# Mutating a minibinder against a Bacillota response regulator

The target is a response regulator transcription factor from Bacillota.

Target sequence: MSDKILIIEDDSEVANLIQLALRSSGFKYETAINAREASSLLPIYGPDLILLDLMLPDSSGFDIIKRIRLTKNTPIIVISARTEDVDKVLALDSGAADYITKPFSIEELLARVRVAFRNINRVNNLAEQSEECDIRPRYVNGDLYMVDCKIKPNT

Starting minibinder: QSSSYSFRYRAWRIALRVYRELFEKNPGMSEEEALARLRIISLGFSKVKSEEEAERLAEEIRRAQ

Predicted starting complex, target first:
Amino acid sequence: MSDKILIIEDDSEVANLIQLALRSSGFKYETAINAREASSLLPIYGPDLILLDLMLPDSSGFDIIKRIRLTKNTPIIVISARTEDVDKVLALDSGAADYITKPFSIEELLARVRVAFRNINRVNNLAEQSEECDIRPRYVNGDLYMVDCKIKPNT
Amino acid sequence: QSSSYSFRYRAWRIALRVYRELFEKNPGMSEEEALARLRIISLGFSKVKSEEEAERLAEEIRRAQ
């Protein structure tokens, strides 16, 4: 099961806090202290979830979100000292799954992480349900069907 | 860099530093105890009204060790 988290945070005190929280809940993690390190680790580590600080020394976190989204749909939770609504909206519109403001509690961090993994599992369960049906698409009376299941436009 | 951060964030950073110092002085501390101490420290720092107050609280905690 997926449980690998990449932490992208240049502040060692904040990174240590996040590491403590994740370790206490049994998650695996690696830490990158800047955008360059994150770019090197991403293909090697292959995280299931990314925790990303917007304010990195060598790049905007928004640019990192955009780069990741060119090739991957890995959930990204932004963690940032920026509290303005425009920053939150821009992060979400750029492809972040969630936004946490600093300061945050360990409880809030872990709750948001659990939500992200529940959503991954929900998508995986939907894919498994599709595999339990004949999944070869075909048209019947103008509607697209799997052999044993009807796919409706909003299901 | 520090000028772009709120006083709440800066006080929180001070709290995290105090926690790290405590953890380093007590290397046998379990993760459960570490989390409990972090929560207590964070609560104290959530109530300060300035960075100066945060530094005074940090010094009080250091002296109590």

Every structure and every effect on binding that we discuss here comes from computational prediction, and none has been measured.

## R13E

We begin with R13E, in the binder's first helix, and this variant is a poorer predicted binder than the starting design, its parent. The original arginine lies against the target's D11 and E13 and forms a salt bridge with D11. With glutamate, the model cannot place the binder reliably. The likely reason is that we have pointed a negative charge at an acidic patch.

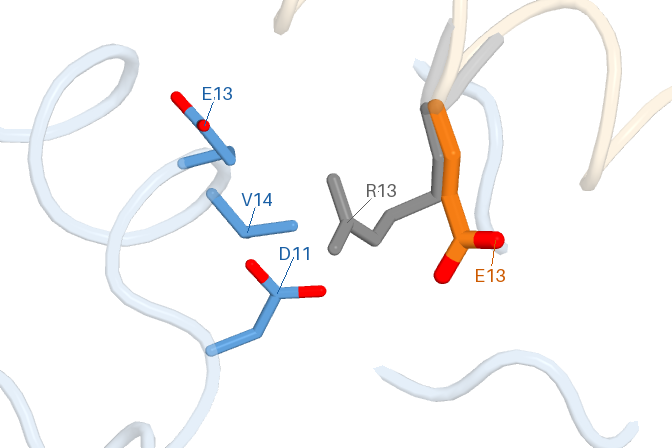
R13E beside the target's D11, E13 and V14, with the old side chain gray, the new one orange and target residues blue. These views use one predicted model apiece and draw its polar contacts as dashes; the discussion ignores those that don't recur across predictions.

## E31K

E31K, in the second helix, is computed to be unfavorable. The parent's glutamate rests on the target's L20 and R23 and makes a salt bridge to R23. Lysine still touches R23, but loses both the bridge and the L20 contact. Trading an attractive pair for neighboring positive charges plausibly explains the cost.

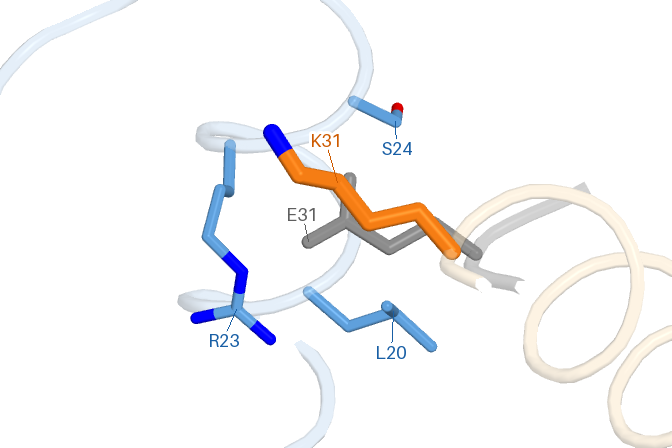
E31K with the target's L20, R23 and S24.

## R20P

Back in the first helix, R20P gives a poorer predicted binder. The binder's R20 packs against the target's E13 and pairs with its charge, whereas proline makes no stable contact. The binder's R13 and R17 pick up interactions with that glutamate, but its Y19 and L35 lose the target's L20. Proline also lacks the backbone NH that a helix uses for hydrogen bonding, so both charge and shape may be at work.

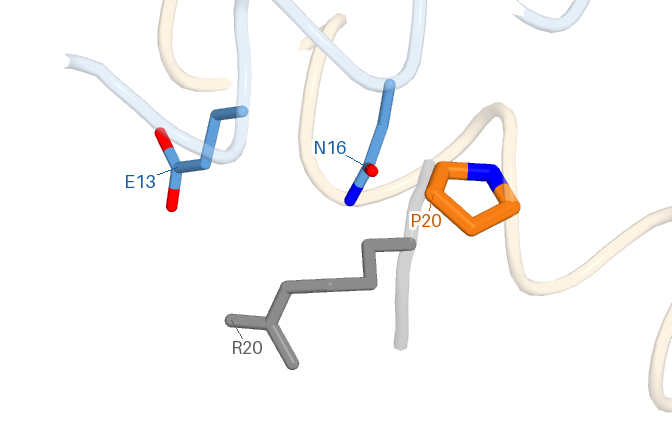
R20P with the target's E13 and N16.

## R13K

R13K is computed to be favorable. Arginine forms a salt bridge only with the target's D11, while lysine reaches both D11 and E13. Its compact charged tip may sit more easily between these carboxylates, even though some packing is lost here and elsewhere. This variant becomes the parent.

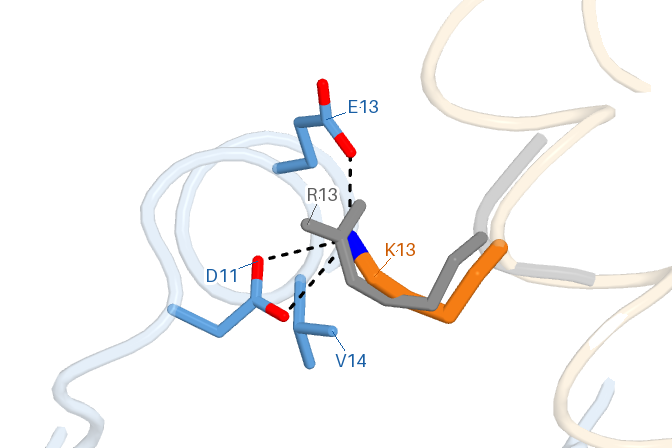
R13K with the target's D11, E13 and V14.

## L35E

With L35E, in the second helix, we get a poorer predicted binder. Leucine sits against the target's L20 and I106, but glutamate only grazes these and the target's S24. We can infer that this hydrophobic surface is a poor home for a carboxylate, which prefers water or a charged partner.

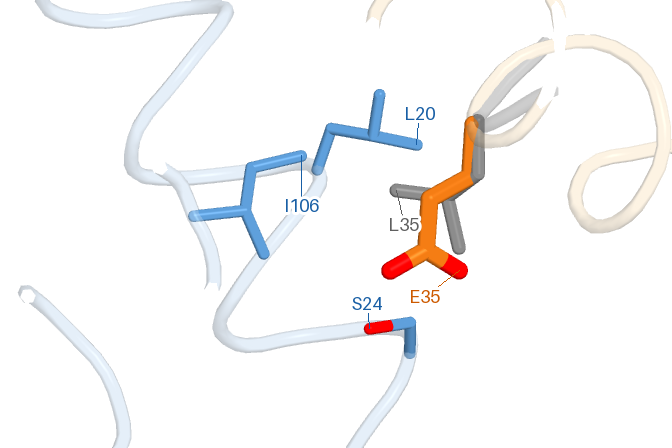
L35E with the target's L20, S24 and I106.

## K13R/L16G

The pair K13R/L16G is computed to be strongly unfavorable. In the parent, K13 bridges the acidic patch and L16 covers the target's E13, V14 and L17. The variant has no dependable binding pose. Since the starting design has a defined interface with arginine at 13, suspicion falls on the glycine, which removes a hydrophobic side chain and tends to loosen a helix.

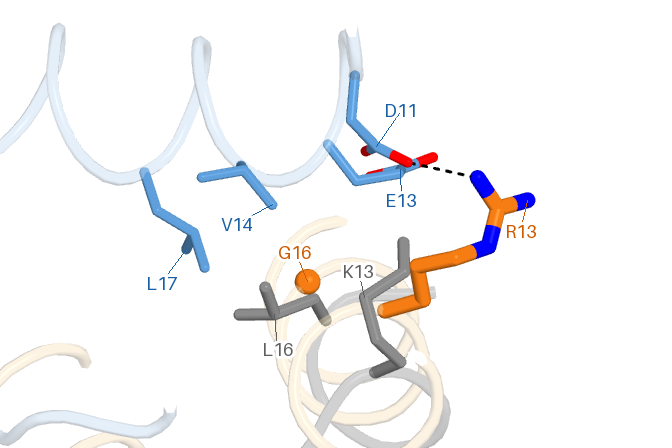
K13R/L16G with the target's D11, E13, V14 and L17.

## K13Q

K13Q makes a much poorer predicted binder. Lysine's salt bridges to the target's D11 and E13 give way to a hydrogen bond from glutamine to D11. The binder's Y5 and R8 also lose contact with the target's M55 and P103, respectively. A polar side chain is apparently not enough here: the patch seems to need positive charge.

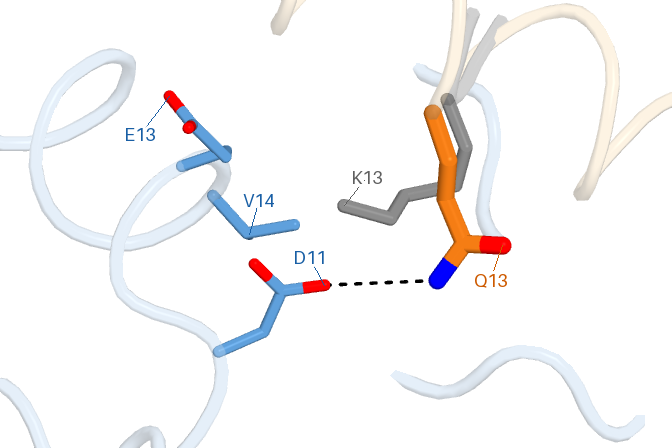
K13Q with the target's D11, E13 and V14.

## S42I

S42I, in the second helix, is computed to be favorable. Serine has no lasting contact with the target, and isoleucine just brushes the target's L17. Elsewhere, the binder's R39 regains packing on the target's E107, while its Y5 loses the target's M55. Isoleucine may extend the hydrophobic face, although so light a touch does not fully explain the gain. We carry this mutation forward.

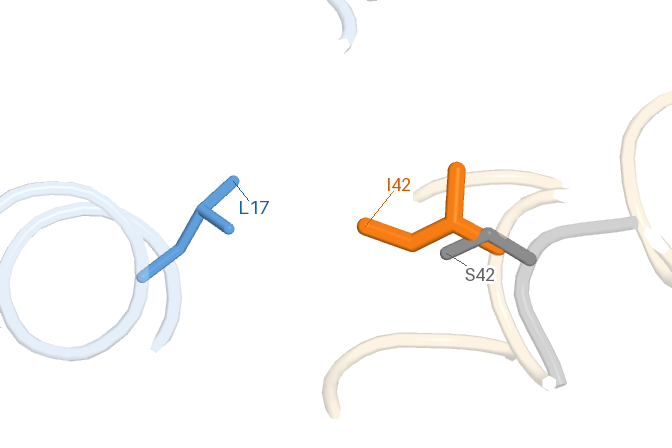
S42I with the target's L17.

## R39E

R39E, also in the second helix, leaves predicted binding about the same. Arginine lies along the target's I106 and E107 and forms a salt bridge with E107. Glutamate keeps the I106 contact but puts a like charge close to E107. Despite that apparent clash, this bridge seems to contribute little. We stay with the parent.

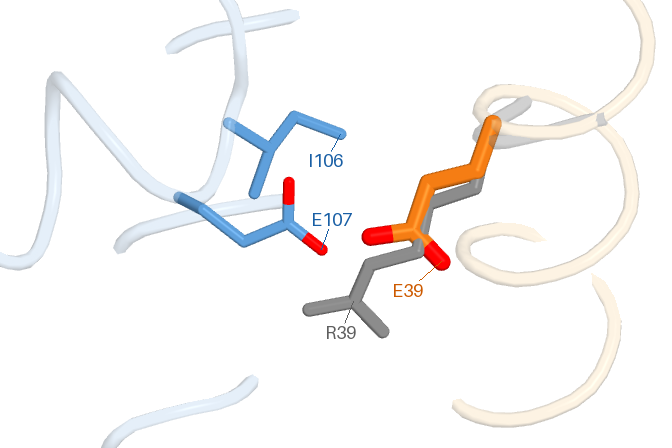
R39E with the target's I106 and E107.

## L22V/E31D

Together, L22V/E31D produce a better predicted binder. Position 22, in the first helix, makes no persistent target contact as either leucine or valine. At 31, aspartate preserves the salt bridge to the target's R23 and adds packing on L20, which glutamate lacks in this parent. The shorter acid may fit more snugly, but we cannot separate its effect from that of the valine. Both mutations enter the new parent.

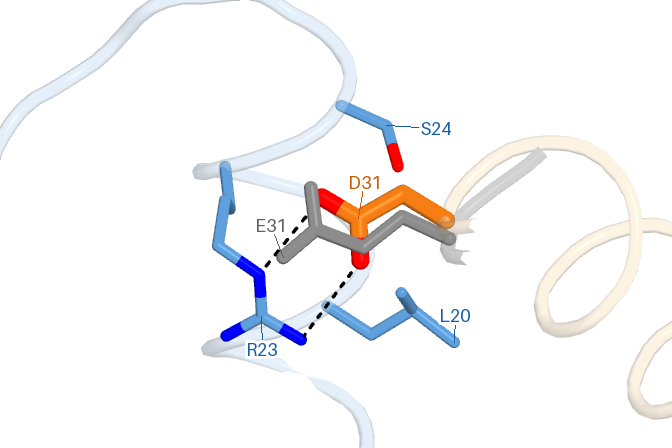
E31D with the target's L20, R23 and S24.

## Y9N/R39E

Y9N/R39E is computed to be very unfavorable. In the first helix, Y9 lays its ring against the target's A81 and K102, whereas asparagine only skims these and P103. Glutamate at 39 again gives up the bridge to the target's E107. The binder's Y5 shifts from the target's A81 toward T83 and K102, and its K13 loses the bridge to the target's E13. R39E alone is neutral on an earlier parent, so losing the ring is the likelier cause, though Y9N is never tested alone.

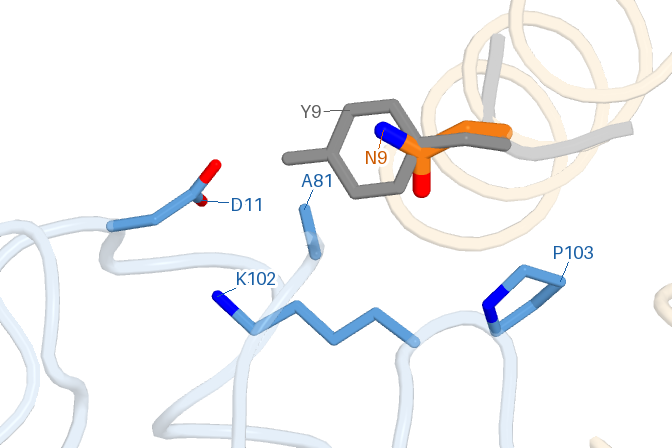
Y9N with the target's D11, A81, K102 and P103.

## L38A

For L38A, in the second helix, the computed effect is roughly neutral. Leucine packs against the target's L17 and I106, while alanine makes only glancing contact with these and L20. The binder's I42 now settles onto the target's L17, as its W12 loses that contact. Perhaps I42 compensates for the missing bulk. The parent keeps its leucine.

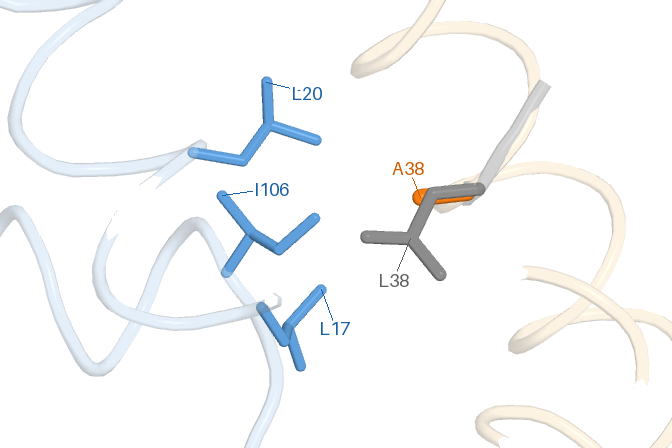
L38A with the target's L17, L20 and I106.

## K13R/L35I

The variant K13R/L35I is a far poorer predicted binder. Arginine keeps the salt bridge to the target's D11 but loses lysine's bridge to E13. Isoleucine touches the target's L20 and I106, just as leucine does. The direction agrees with the earlier preference for lysine, and a beta-branched side chain may suit the helix less well. Still, the contacts do not explain so large a drop, and we cannot assign it to either mutation.

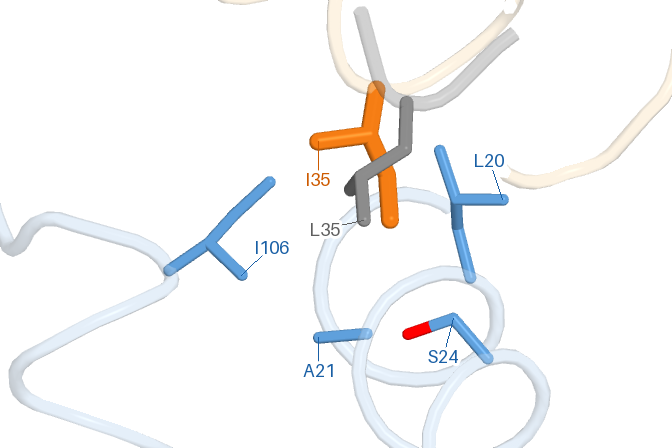
L35I with the target's L20, A21, S24 and I106.

## R39K

Predicted binding is essentially unchanged by R39K. Like arginine, lysine packs on the target's I106 and forms a salt bridge with E107. This fits the tolerance we saw with glutamate, and the parent stands.

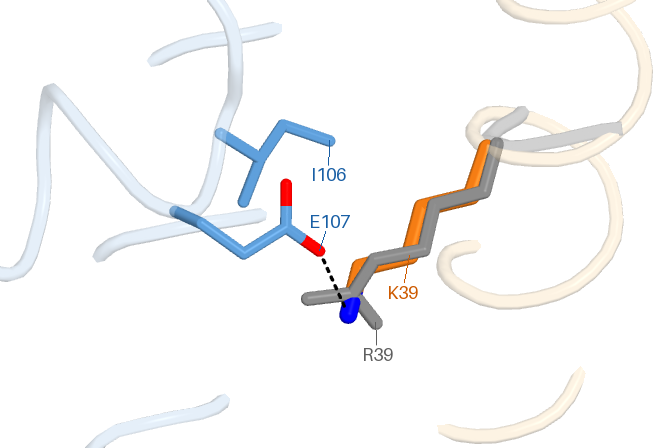
R39K with the target's I106 and E107.

## D31A

D31A is computed to be unfavorable. Alanine touches the target's R23 and S24, but loses aspartate's salt bridge to R23 and its packing on L20. Taken with E31K, this suggests that avoiding positive charge is not sufficient, and that the acid itself helps.

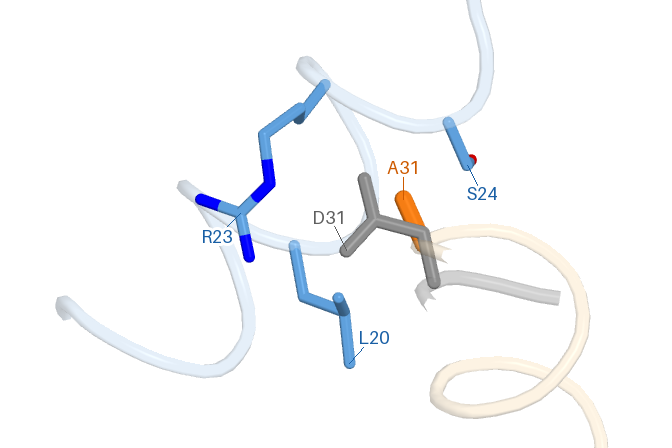
D31A with the target's L20, R23 and S24.

## L38A/R39K

Combining L38A/R39K gives about the same predicted binding as the parent. Alanine again loosens leucine's packing on the target's L17 and I106, with the binder's I42 gaining contact with L17. Lysine retains arginine's contacts with the target's I106 and E107. The mutations appear tolerated together as they are separately, and neither is kept.

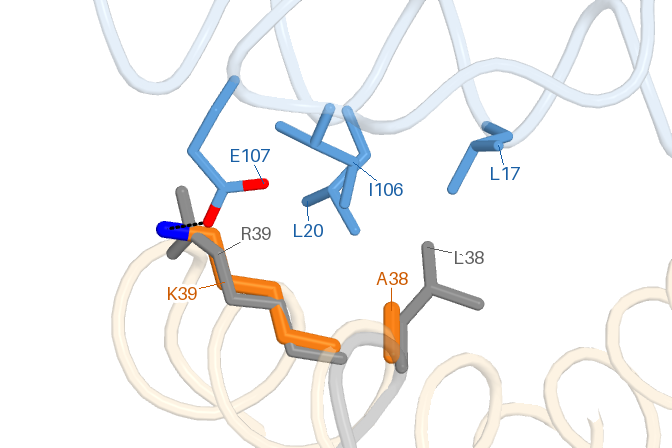
L38A/R39K with the target's L17, L20, I106 and E107.

## R13K/L22V/E31D/S42I

The best design overall carries R13K/L22V/E31D/S42I. It is a far better predicted binder than the starting design, and its interface is modelled with confidence.

Final sequence: QSSSYSFRYRAWKIALRVYREVFEKNPGMSDEEALARLRIIILGFSKVKSEEEAERLAEEIRRAQ

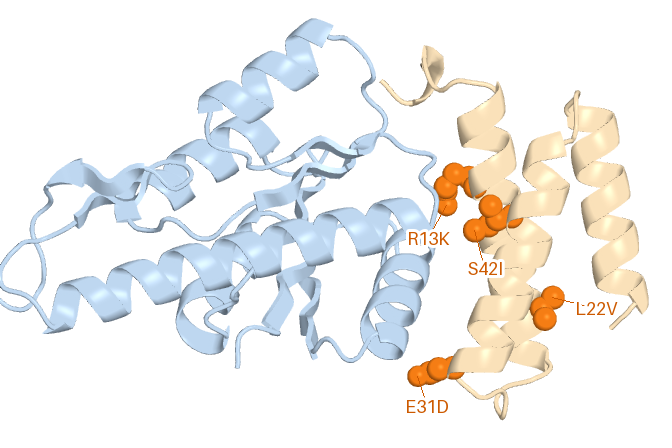
The final complex, with the target pale blue, the binder pale orange and side chains that differ from the start as orange spheres.

So what does this target want? The predictions favor a hydrophobic core flanked by complementary charges. On the binder, that means lysine at 13 facing the target's D11 and E13, arginine at 20 also facing that glutamate, and an acid at 31 facing the target's R23.

For the core, they favor the binder's L35 on the target's L20 and I106, and probably its L16 on the target's V14 and L17. Isoleucine is preferred to serine at binder position 42. The binder's Y9 probably matters against the target's A81 and K102, and its W12 spans the target's V14, L17 and K102 to F104, though we never mutate it. Binder positions 38 and 39 are more forgiving, at least with I42 present.

The predictions argue against removing or reversing the binder's charges at 13 and 31, placing an acid at 35, and interrupting the first helix with proline or, probably, glycine.